The target is the bacillithiol system redox-active protein YtxJ, from an Acidobacteriaceae bacterium.

Target sequence: MFRWGRTEAQNVPELTTVQDYEALLSRDLAIVFKHSPACVGSWLAHATVSQFLKSQPETAVYLVCVRRHRDLSRHIADHTGVQHASPQVLVFRKGQVVKTASHDQITPELLASVRESV

Starting nanobody, numbered sequentially along the chain: QVQLQESGGGLVQAGGSLRLSCAASGGTSSIVIMAWFRQAPGKAREFAAGIVWSGDYTDYEDSVKGRFTISRDNAKNTMYLQMNSLKPEDTAVYYCAANVNTKSSSPYDPKNYLYWGKGTQVTVSS

Co-folded model of the target and the binder:
Amino acid sequence: MFRWGRTEAQNVPELTTVQDYEALLSRDLAIVFKHSPACVGSWLAHATVSQFLKSQPETAVYLVCVRRHRDLSRHIADHTGVQHASPQVLVFRKGQVVKTASHDQITPELLASVRESV
Amino acid sequence: QVQLQESGGGLVQAGGSLRLSCAASGGTSSIVIMAWFRQAPGKAREFAAGIVWSGDYTDYEDSVKGRFTISRDNAKNTMYLQMNSLKPEDTAVYYCAANVNTKSSSPYDPKNYLYWGKGTQVTVSS
């Protein structure tokens, strides 16, 4: 029984097209999480992002699978000027990147800080 | 130091369900990830499902996705594998494994895992 008193594993909703990415940029706050499950570190980063989404479920948080959607991943890097990395978090406010983190820098503290005004 | 014991294997008809358990003991506060591997007769031990122990990430081999569900109960130090819609090709010895040697190691490669159970047989008859 997975429902009684247990937290289910939570998938981060996936962003798959440039159109959906561009629609996301009108939000006051949006987080894009680039991911490929290549190593334990990538799994841990995903778990951190998923825990944040559970605690802040109204935040727009979306995953880009960099292997399945390489064109979208490249578009985001070209559009933002942020060098591609995986795992990587990009934080947007009204279409502007205000915070990035990669690899071990993706921490609960970093994600908690996204509620702060820029 | 971490010890793992699987249970819940057995014989089941195709289309049926089983739930495997992996009880962990000794040094369990050091567990970072756990996984289920399976080994069919004459084949290599292969990744089936894995979980980050603190909670919120799971992954599955494509052939079991949608049919198998991995979960954990940290209070009991136990990982589970709920196996639904079982097929004859799911017949294997199922092993639980815990922790890899570094964060840069692949969690899909059985050679990277530090701790292993003895395995439990699952047989799916047609």
């Amino acid at each position: 029984m997975f429902r009684w008193g247990r937290t289910e594993a939570q998938n981060v909703p996936e962003l798959t097209t440039v159109q959906d990415y561009e629609a996301l940029l009108s939000r006051d706050l949006a987080i894009v999480f680039k991911h490929s499950p290549a190593c334990v570190g990538s799994w841990l980063a995903h778990a951190t992002v998923s825990q944040f989404l559970k605690s802040q479920p109204e935040t727009a948080v979306y995953l880009v699978c960099v292997r399945r959607h390489r064109d979208l991943s490249r578009h985001i890097a070209d559009h933002t000027g942020v060098q591609h990395a995986s795992p990587q978090v990009l934080v947007f406010r009204k279409g502007q990147v205000v915070k990035t983190a990669s690899h071990d820098q993706i921490t609960p503290e970093l994600l908690a800080s996204v509620r702060e005004s820029v | 130091q971490v010890q793992l014991q699987e249970s819940g294997g057995g014989l089941v008809q195709a289309g049926g369900s089983l739930r495997l358990s992996c009880a962990a003991s000794g040094g369990t506060s050091s567990i970072v990830i756990m996984a289920w591997f399976r080994q069919a007769p004459g084949k290599a031990r292969e990744f089936a499902a894995g979980i980050v122990w603190s909670g919120d990430y799971t992954d599955y081999e494509d052939s079991v996705k949608g049919r198998f569900t991995i979960s954990r109960d940290n209070a009991k130090n136990t990982m589970y594998l709920q196996m639904n819609s079982l097929k004859p090709e799911d017949t294997a010895v199922y092993y639980c494994a815990a922790n890899v040697n570094t964060k840069s190691s692949s969690p899909y490669d059985p050679k990277n895992y530090l701790y292993w159970g003895k395995g439990t047989q699952v047989t799916v008859s047609s």

Every structure here, and every gain, loss or tie, is computed rather than measured.

## Round 1: P107->L

Which way does predicted binding move with P107->L in the binder's CDR3?

Result: Sharply downward from the starting design.

Like proline, leucine rests against target C39, V40 and W43, but its neighbours suffer. Binder S105 loses its backbone hydrogen bond to target V40, and binder Y108 loses both its hydrogen bond and its packing with target W43, despite small gains elsewhere. Proline's rigid ring probably holds the loop in shape.

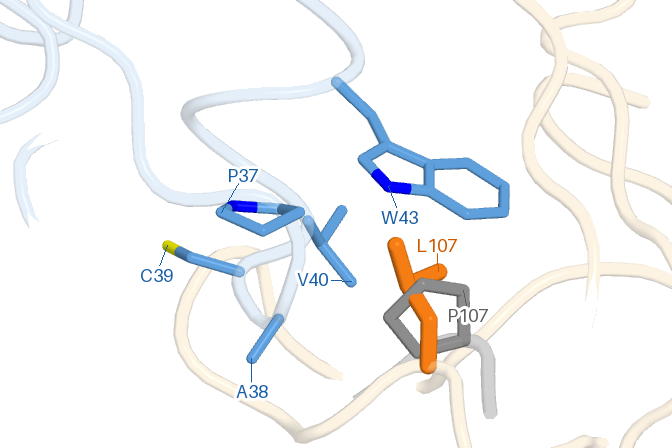
P107->L beside target P37, A38, C39, V40 and W43, with the old side chain gray, the new one orange and target residues blue. These views use one predicted model apiece and draw its polar contacts as dashes; the text goes by what most predictions agree on, which may be fewer bonds.

## Round 2: G50->F

With G50->F in CDR2, is the binder expected to hold on any differently?

Result: Yes, it loses hold.

Glycine only grazes target W43, while phenylalanine packs against it. However, the pose shifts: binder I33 and F47 leave that tryptophan, and binder Y108 loses its hydrogen bond to the backbone of target P37. The added ring seems to crowd an already occupied site.

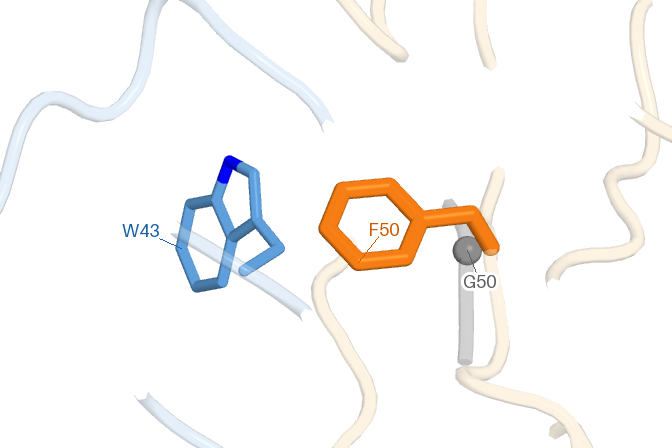
G50->F beside target W43.

## Round 3: P107->I

Would the binder be predicted to bind better or worse after P107->I?

Result: Much worse.

Proline's fit against target C39, V40 and W43 gives way to no reliable pose at all. Isoleucine is hydrophobic too, so that property alone appears insufficient.

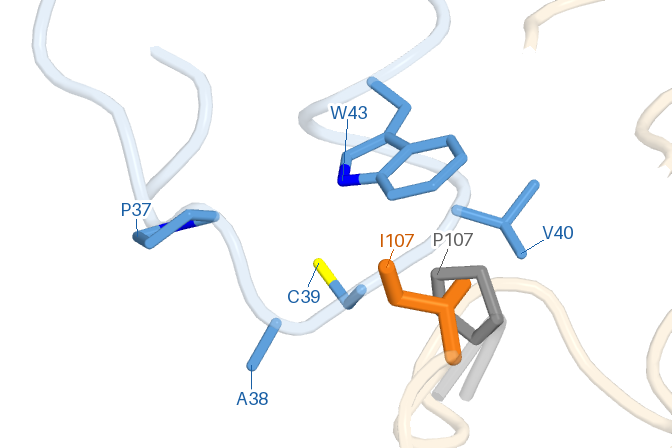
P107->I beside target P37, A38, C39, V40 and W43.

## Round 4: D56->P

Is predicted binding gained or reduced with D56->P in CDR2?

Result: Gained. This becomes the working design, on which later swaps build.

Aspartate makes a salt bridge with target K54 and a backbone hydrogen bond to target S50. Proline gives up both and lies against the target helix at A47, S50 and Q51. Exposed polar bonds compete with water, so a snug ring that also stiffens the loop may be worth more.

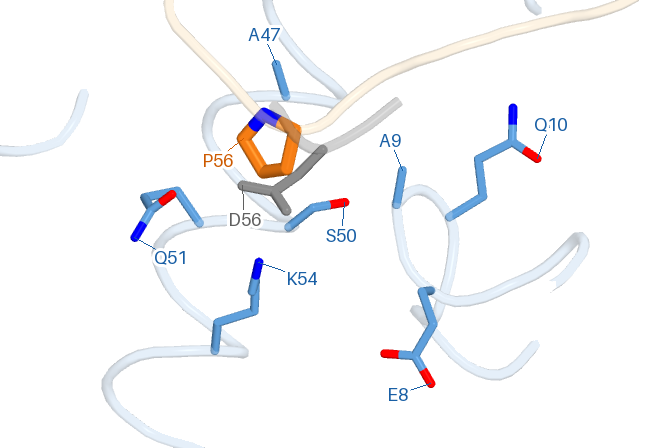
D56->P beside target E8, A9, Q10, A47, S50, Q51 and K54.

## Round 5: S105->I

Is S105->I in CDR3 predicted to be better, worse or the same as the working design?

Result: About the same, so serine stays.

Both residues make a backbone-to-backbone hydrogen bond with target V40. That bond needs no particular side chain, and isoleucine adds no contact.

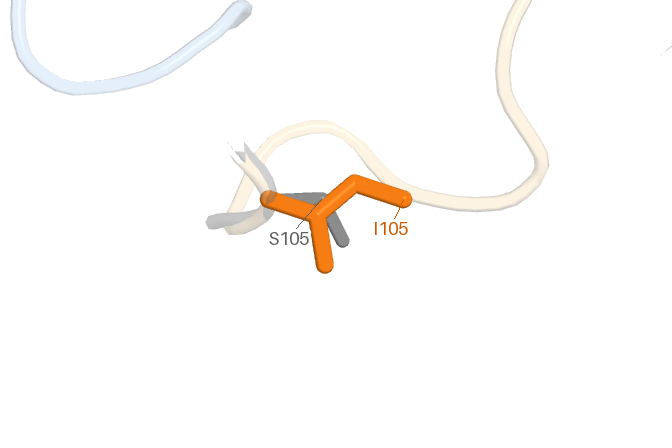
S105->I, with no target residue close enough to be drawn.

## Round 6: Y57->D

How does Y57->D in CDR2 alter predicted recognition of the target?

Result: Recognition worsens greatly.

Tyrosine lies across target W43, H46 and A47. Aspartate hydrogen-bonds to H46 and the A47 backbone but leaves W43. The pose shifts, binder P56 comes off target A47 and S50, and binder Y108 loses its bond to target P37. New polar bonds apparently cannot replace the broad aromatic surface.

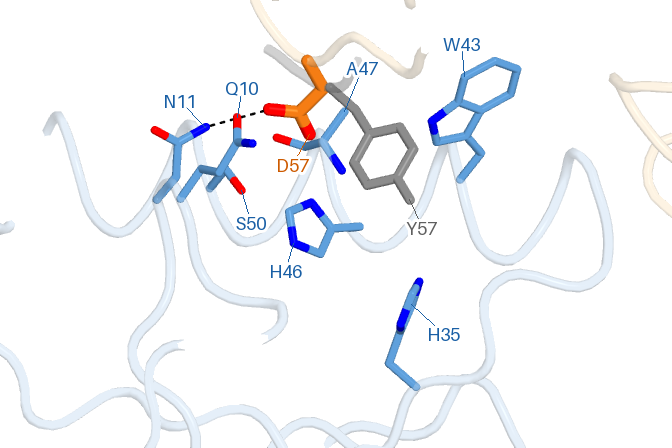
Y57->D beside target Q10, N11, H35, W43, H46, A47 and S50.

## Round 7: K103->R

In which direction does K103->R in CDR3 move computed binding?

Result: Neither up nor down, and lysine stays.

Arginine keeps the backbone hydrogen bonds to target V40 and G41 but drops lysine's packing on target L44 and salt bridge with target D104. The tie suggests that the backbone bonds matter most here.

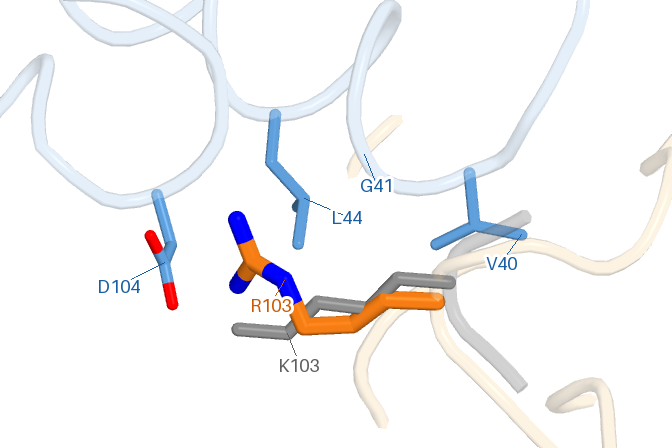
K103->R beside target V40, G41, L44 and D104.

## Round 8: P107->F

Does P107->F change the binder's predicted grip?

Result: Yes, it loses a great deal of hold.

No dependable pose emerges. A large aromatic ring is plausibly a poor match for the spot proline fills against target C39, V40 and W43.

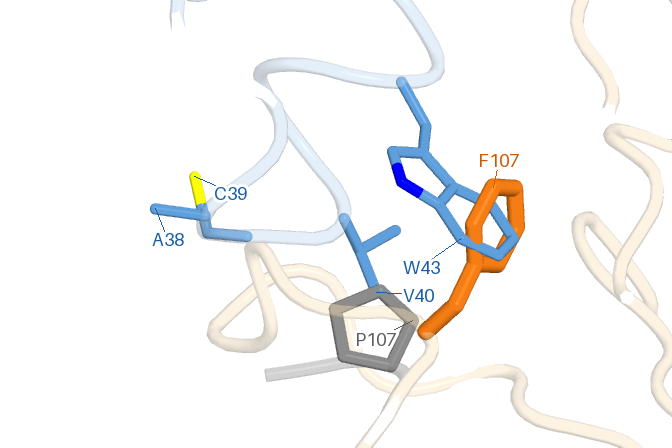
P107->F laid onto the earlier design's pose, beside target A38, C39, V40 and W43.

## Round 9: S105->Y

Should we expect better or worse binding after S105->Y?

Result: Neither; it should be similar, and serine remains.

The backbone bond to target V40 survives, and the ring finds no partner. As with isoleucine, the side chain seems to sit clear of the interface.

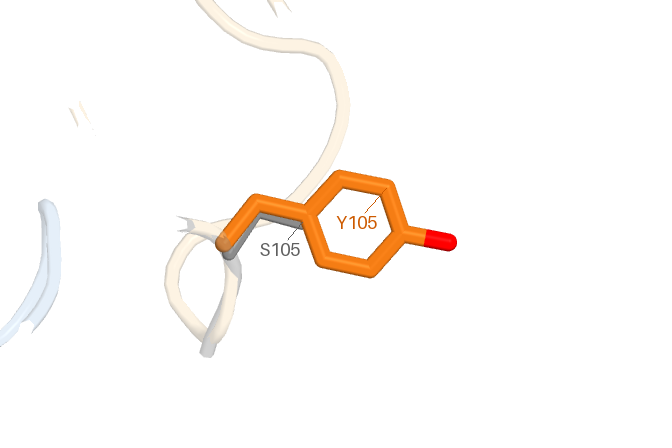
S105->Y, with no target residue near enough to be drawn.

## Round 10: G50->R

Is modelled binding gained or reduced with G50->R?

Result: Greatly reduced.

With a long, charged side chain replacing the glycine next to target W43, the binder has no convincing placement. Together with phenylalanine, this suggests there is little room here.

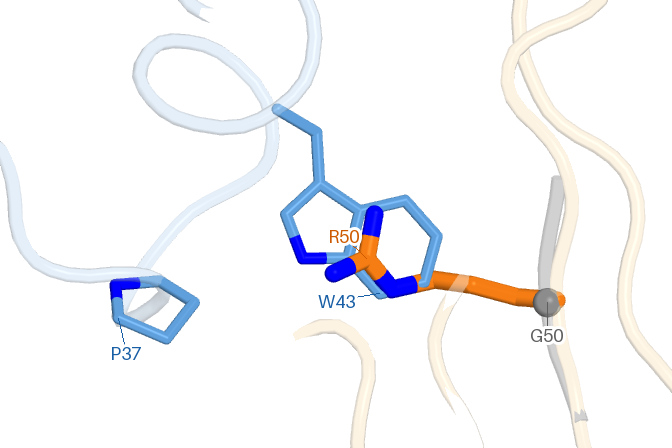
G50->R laid onto the earlier design's pose, beside target P37 and W43.

## Round 11: P107->R

How does P107->R compare with the working design in predicted binding?

Result: Far worse.

The pose becomes too uncertain to read contacts from. Arginine is flexible and charged, likely unsuited to the nonpolar patch that proline covers at target C39, V40 and W43.

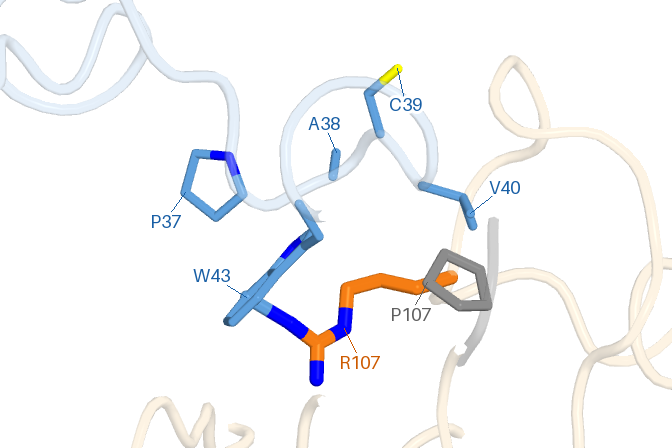
P107->R beside target P37, A38, C39, V40 and W43.

## Round 12: T58->E

What does T58->E in CDR2 do to predicted recognition?

Result: Recognition is essentially unchanged, so threonine stays.

Threonine just brushes target Q10, and glutamate makes no consistent contact. There seems to be little at stake at this position.

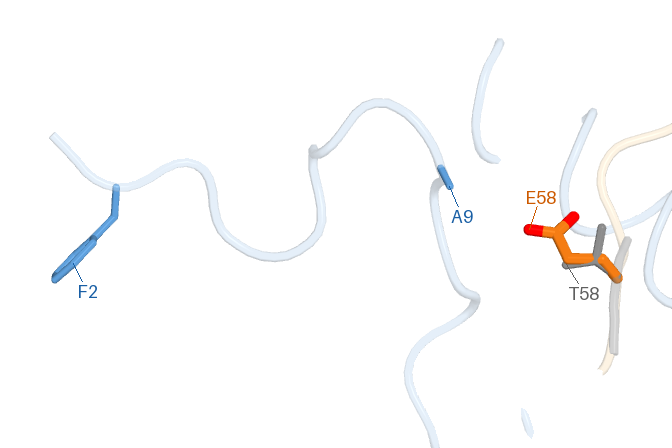
T58->E beside target F2 and A9.

## Round 13: P107->V

Does predicted binding go up or down with P107->V?

Result: Down, though less steeply than with the earlier replacements here.

Valine keeps proline's contacts with target C39, V40 and W43 and adds a backbone hydrogen bond to target A38. Yet, as with leucine, binder S105 loses its bond to target V40 and binder Y108 lets go of target W43. Being close to proline in size may soften the loss, but valine cannot constrain the backbone in the same way.

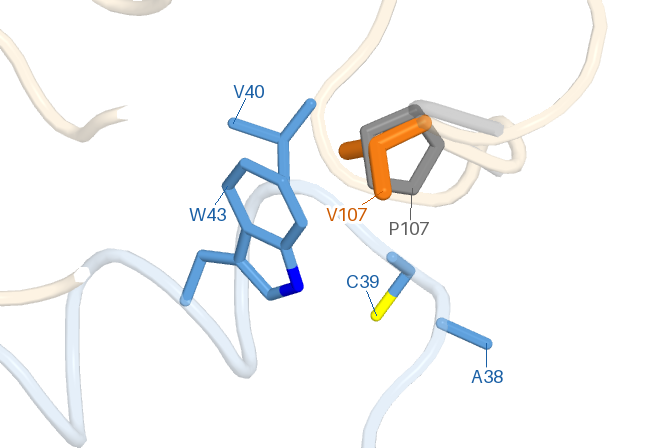
P107->V beside target A38, C39, V40 and W43.

## Round 14: P107->E

If we swap in P107->E, is the binder predicted to hold on differently?

Result: Yes, its hold is much weaker.

No trustworthy pose replaces proline's fit at target C39, V40 and W43. Negative charge fares as poorly as positive, consistent with a need for a compact, nonpolar ring.

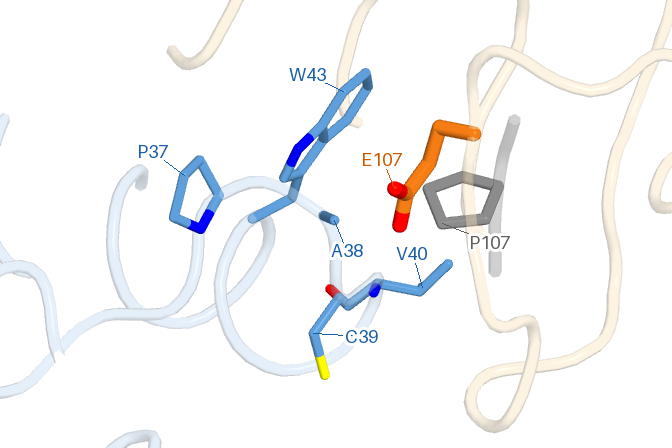
P107->E beside target P37, A38, C39, V40 and W43.

## Round 15: G55->V

Would predicted binding be better or worse after G55->V in CDR2?

Result: Worse.

Glycine hardly reaches target A47. Valine packs against target A47 and Q51, but neighbouring binder P56 loses those same residues and S50. Valine may displace the proline, or disturb a turn that relies on glycine's flexibility.

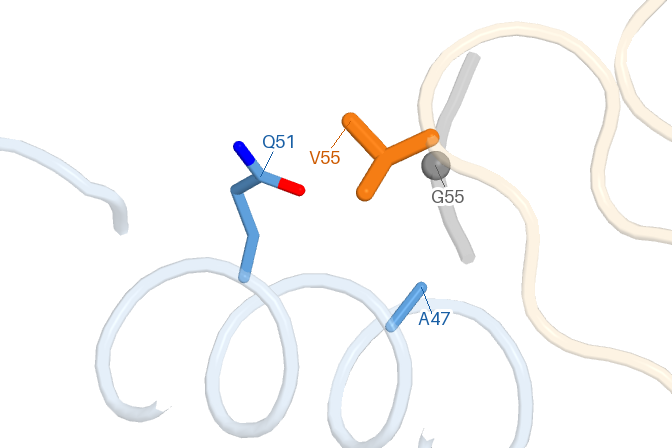
G55->V beside target A47 and Q51.

## Round 16: D59->N

Is computed binding gained or reduced with D59->N in CDR2?

Result: Gained. The working design now carries both P56 and N59.

Both side chains pack on target W43, and the only new contact is between binder Y108 and target A38. The contacts do not explain much, but a neutral amide may be easier to bury beside tryptophan than a charged carboxylate.

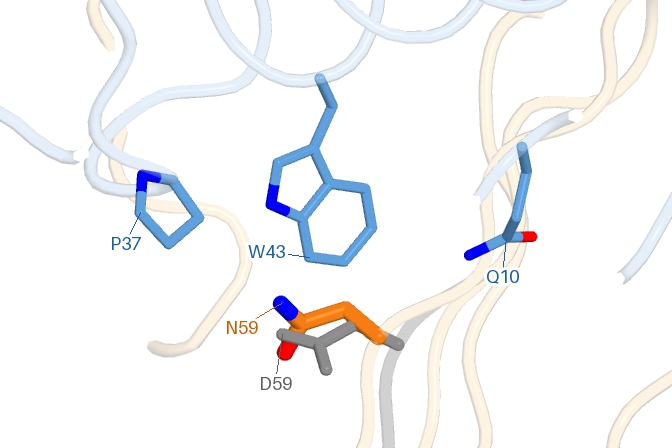
D59->N beside target Q10, P37 and W43.

## Round 17: Y57->D

With N59 in place, is Y57->D predicted to be better, worse or the same as the working design?

Result: Worse, though by less than in round 6.

Aspartate hydrogen-bonds to target H46 and stays against H46 and A47, but again gives up tyrosine's contact with target W43. Binder P56 also loses target A47, S50 and Q51, suggesting that tyrosine helps seat its neighbour.

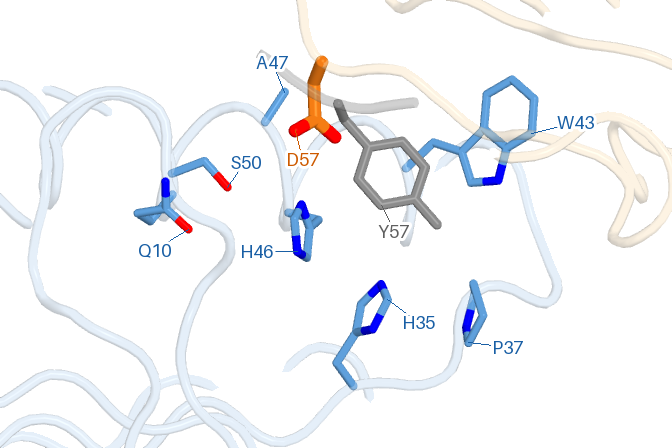
Y57->D beside target Q10, H35, P37, W43, H46, A47 and S50.

## What the predictions favor

The best design carries D56->P and D59->N. It is predicted to bind better than the starting nanobody, with a confidently modelled interface.

Final sequence: QVQLQESGGGLVQAGGSLRLSCAASGGTSSIVIMAWFRQAPGKAREFAAGIVWSGPYTNYEDSVKGRFTISRDNAKNTMYLQMNSLKPEDTAVYYCAANVNTKSSSPYDPKNYLYWGKGTQVTVSS

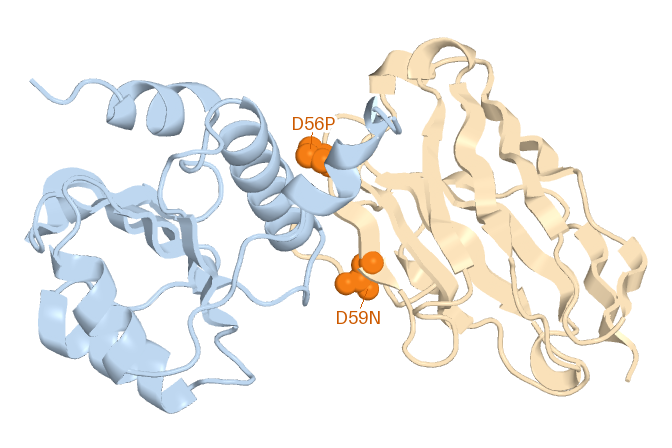
The final complex, with the target pale blue, the binder pale orange and side chains that differ from the start as orange spheres.

The predictions favor a close, largely nonpolar fit around target W43, which binder I33, F47, V52, Y57, N59, P107 and Y108 all touch. Binder V32 and V100 extend that fit to target L44 and V40. Among the positions tested, the binder does best with proline at 107, aromatic tyrosine at 57, proline at 56 against the target helix, and neutral asparagine at 59.

CDR3 also supplies hydrogen bonds worth preserving: from the backbones of binder 103 and 105 to the target's V40 and G41 stretch, and from binder Y108 to target P37 and W43. The side chains at binder 58, 103 and 105 tolerate the swaps tried, without predicted gain.

The changes to avoid are replacing binder P107, putting aspartate at 57 and adding bulk at glycines 50 and 55. On this surface, a new contact tends to come with weaker predicted binding when it costs neighbouring residues theirs.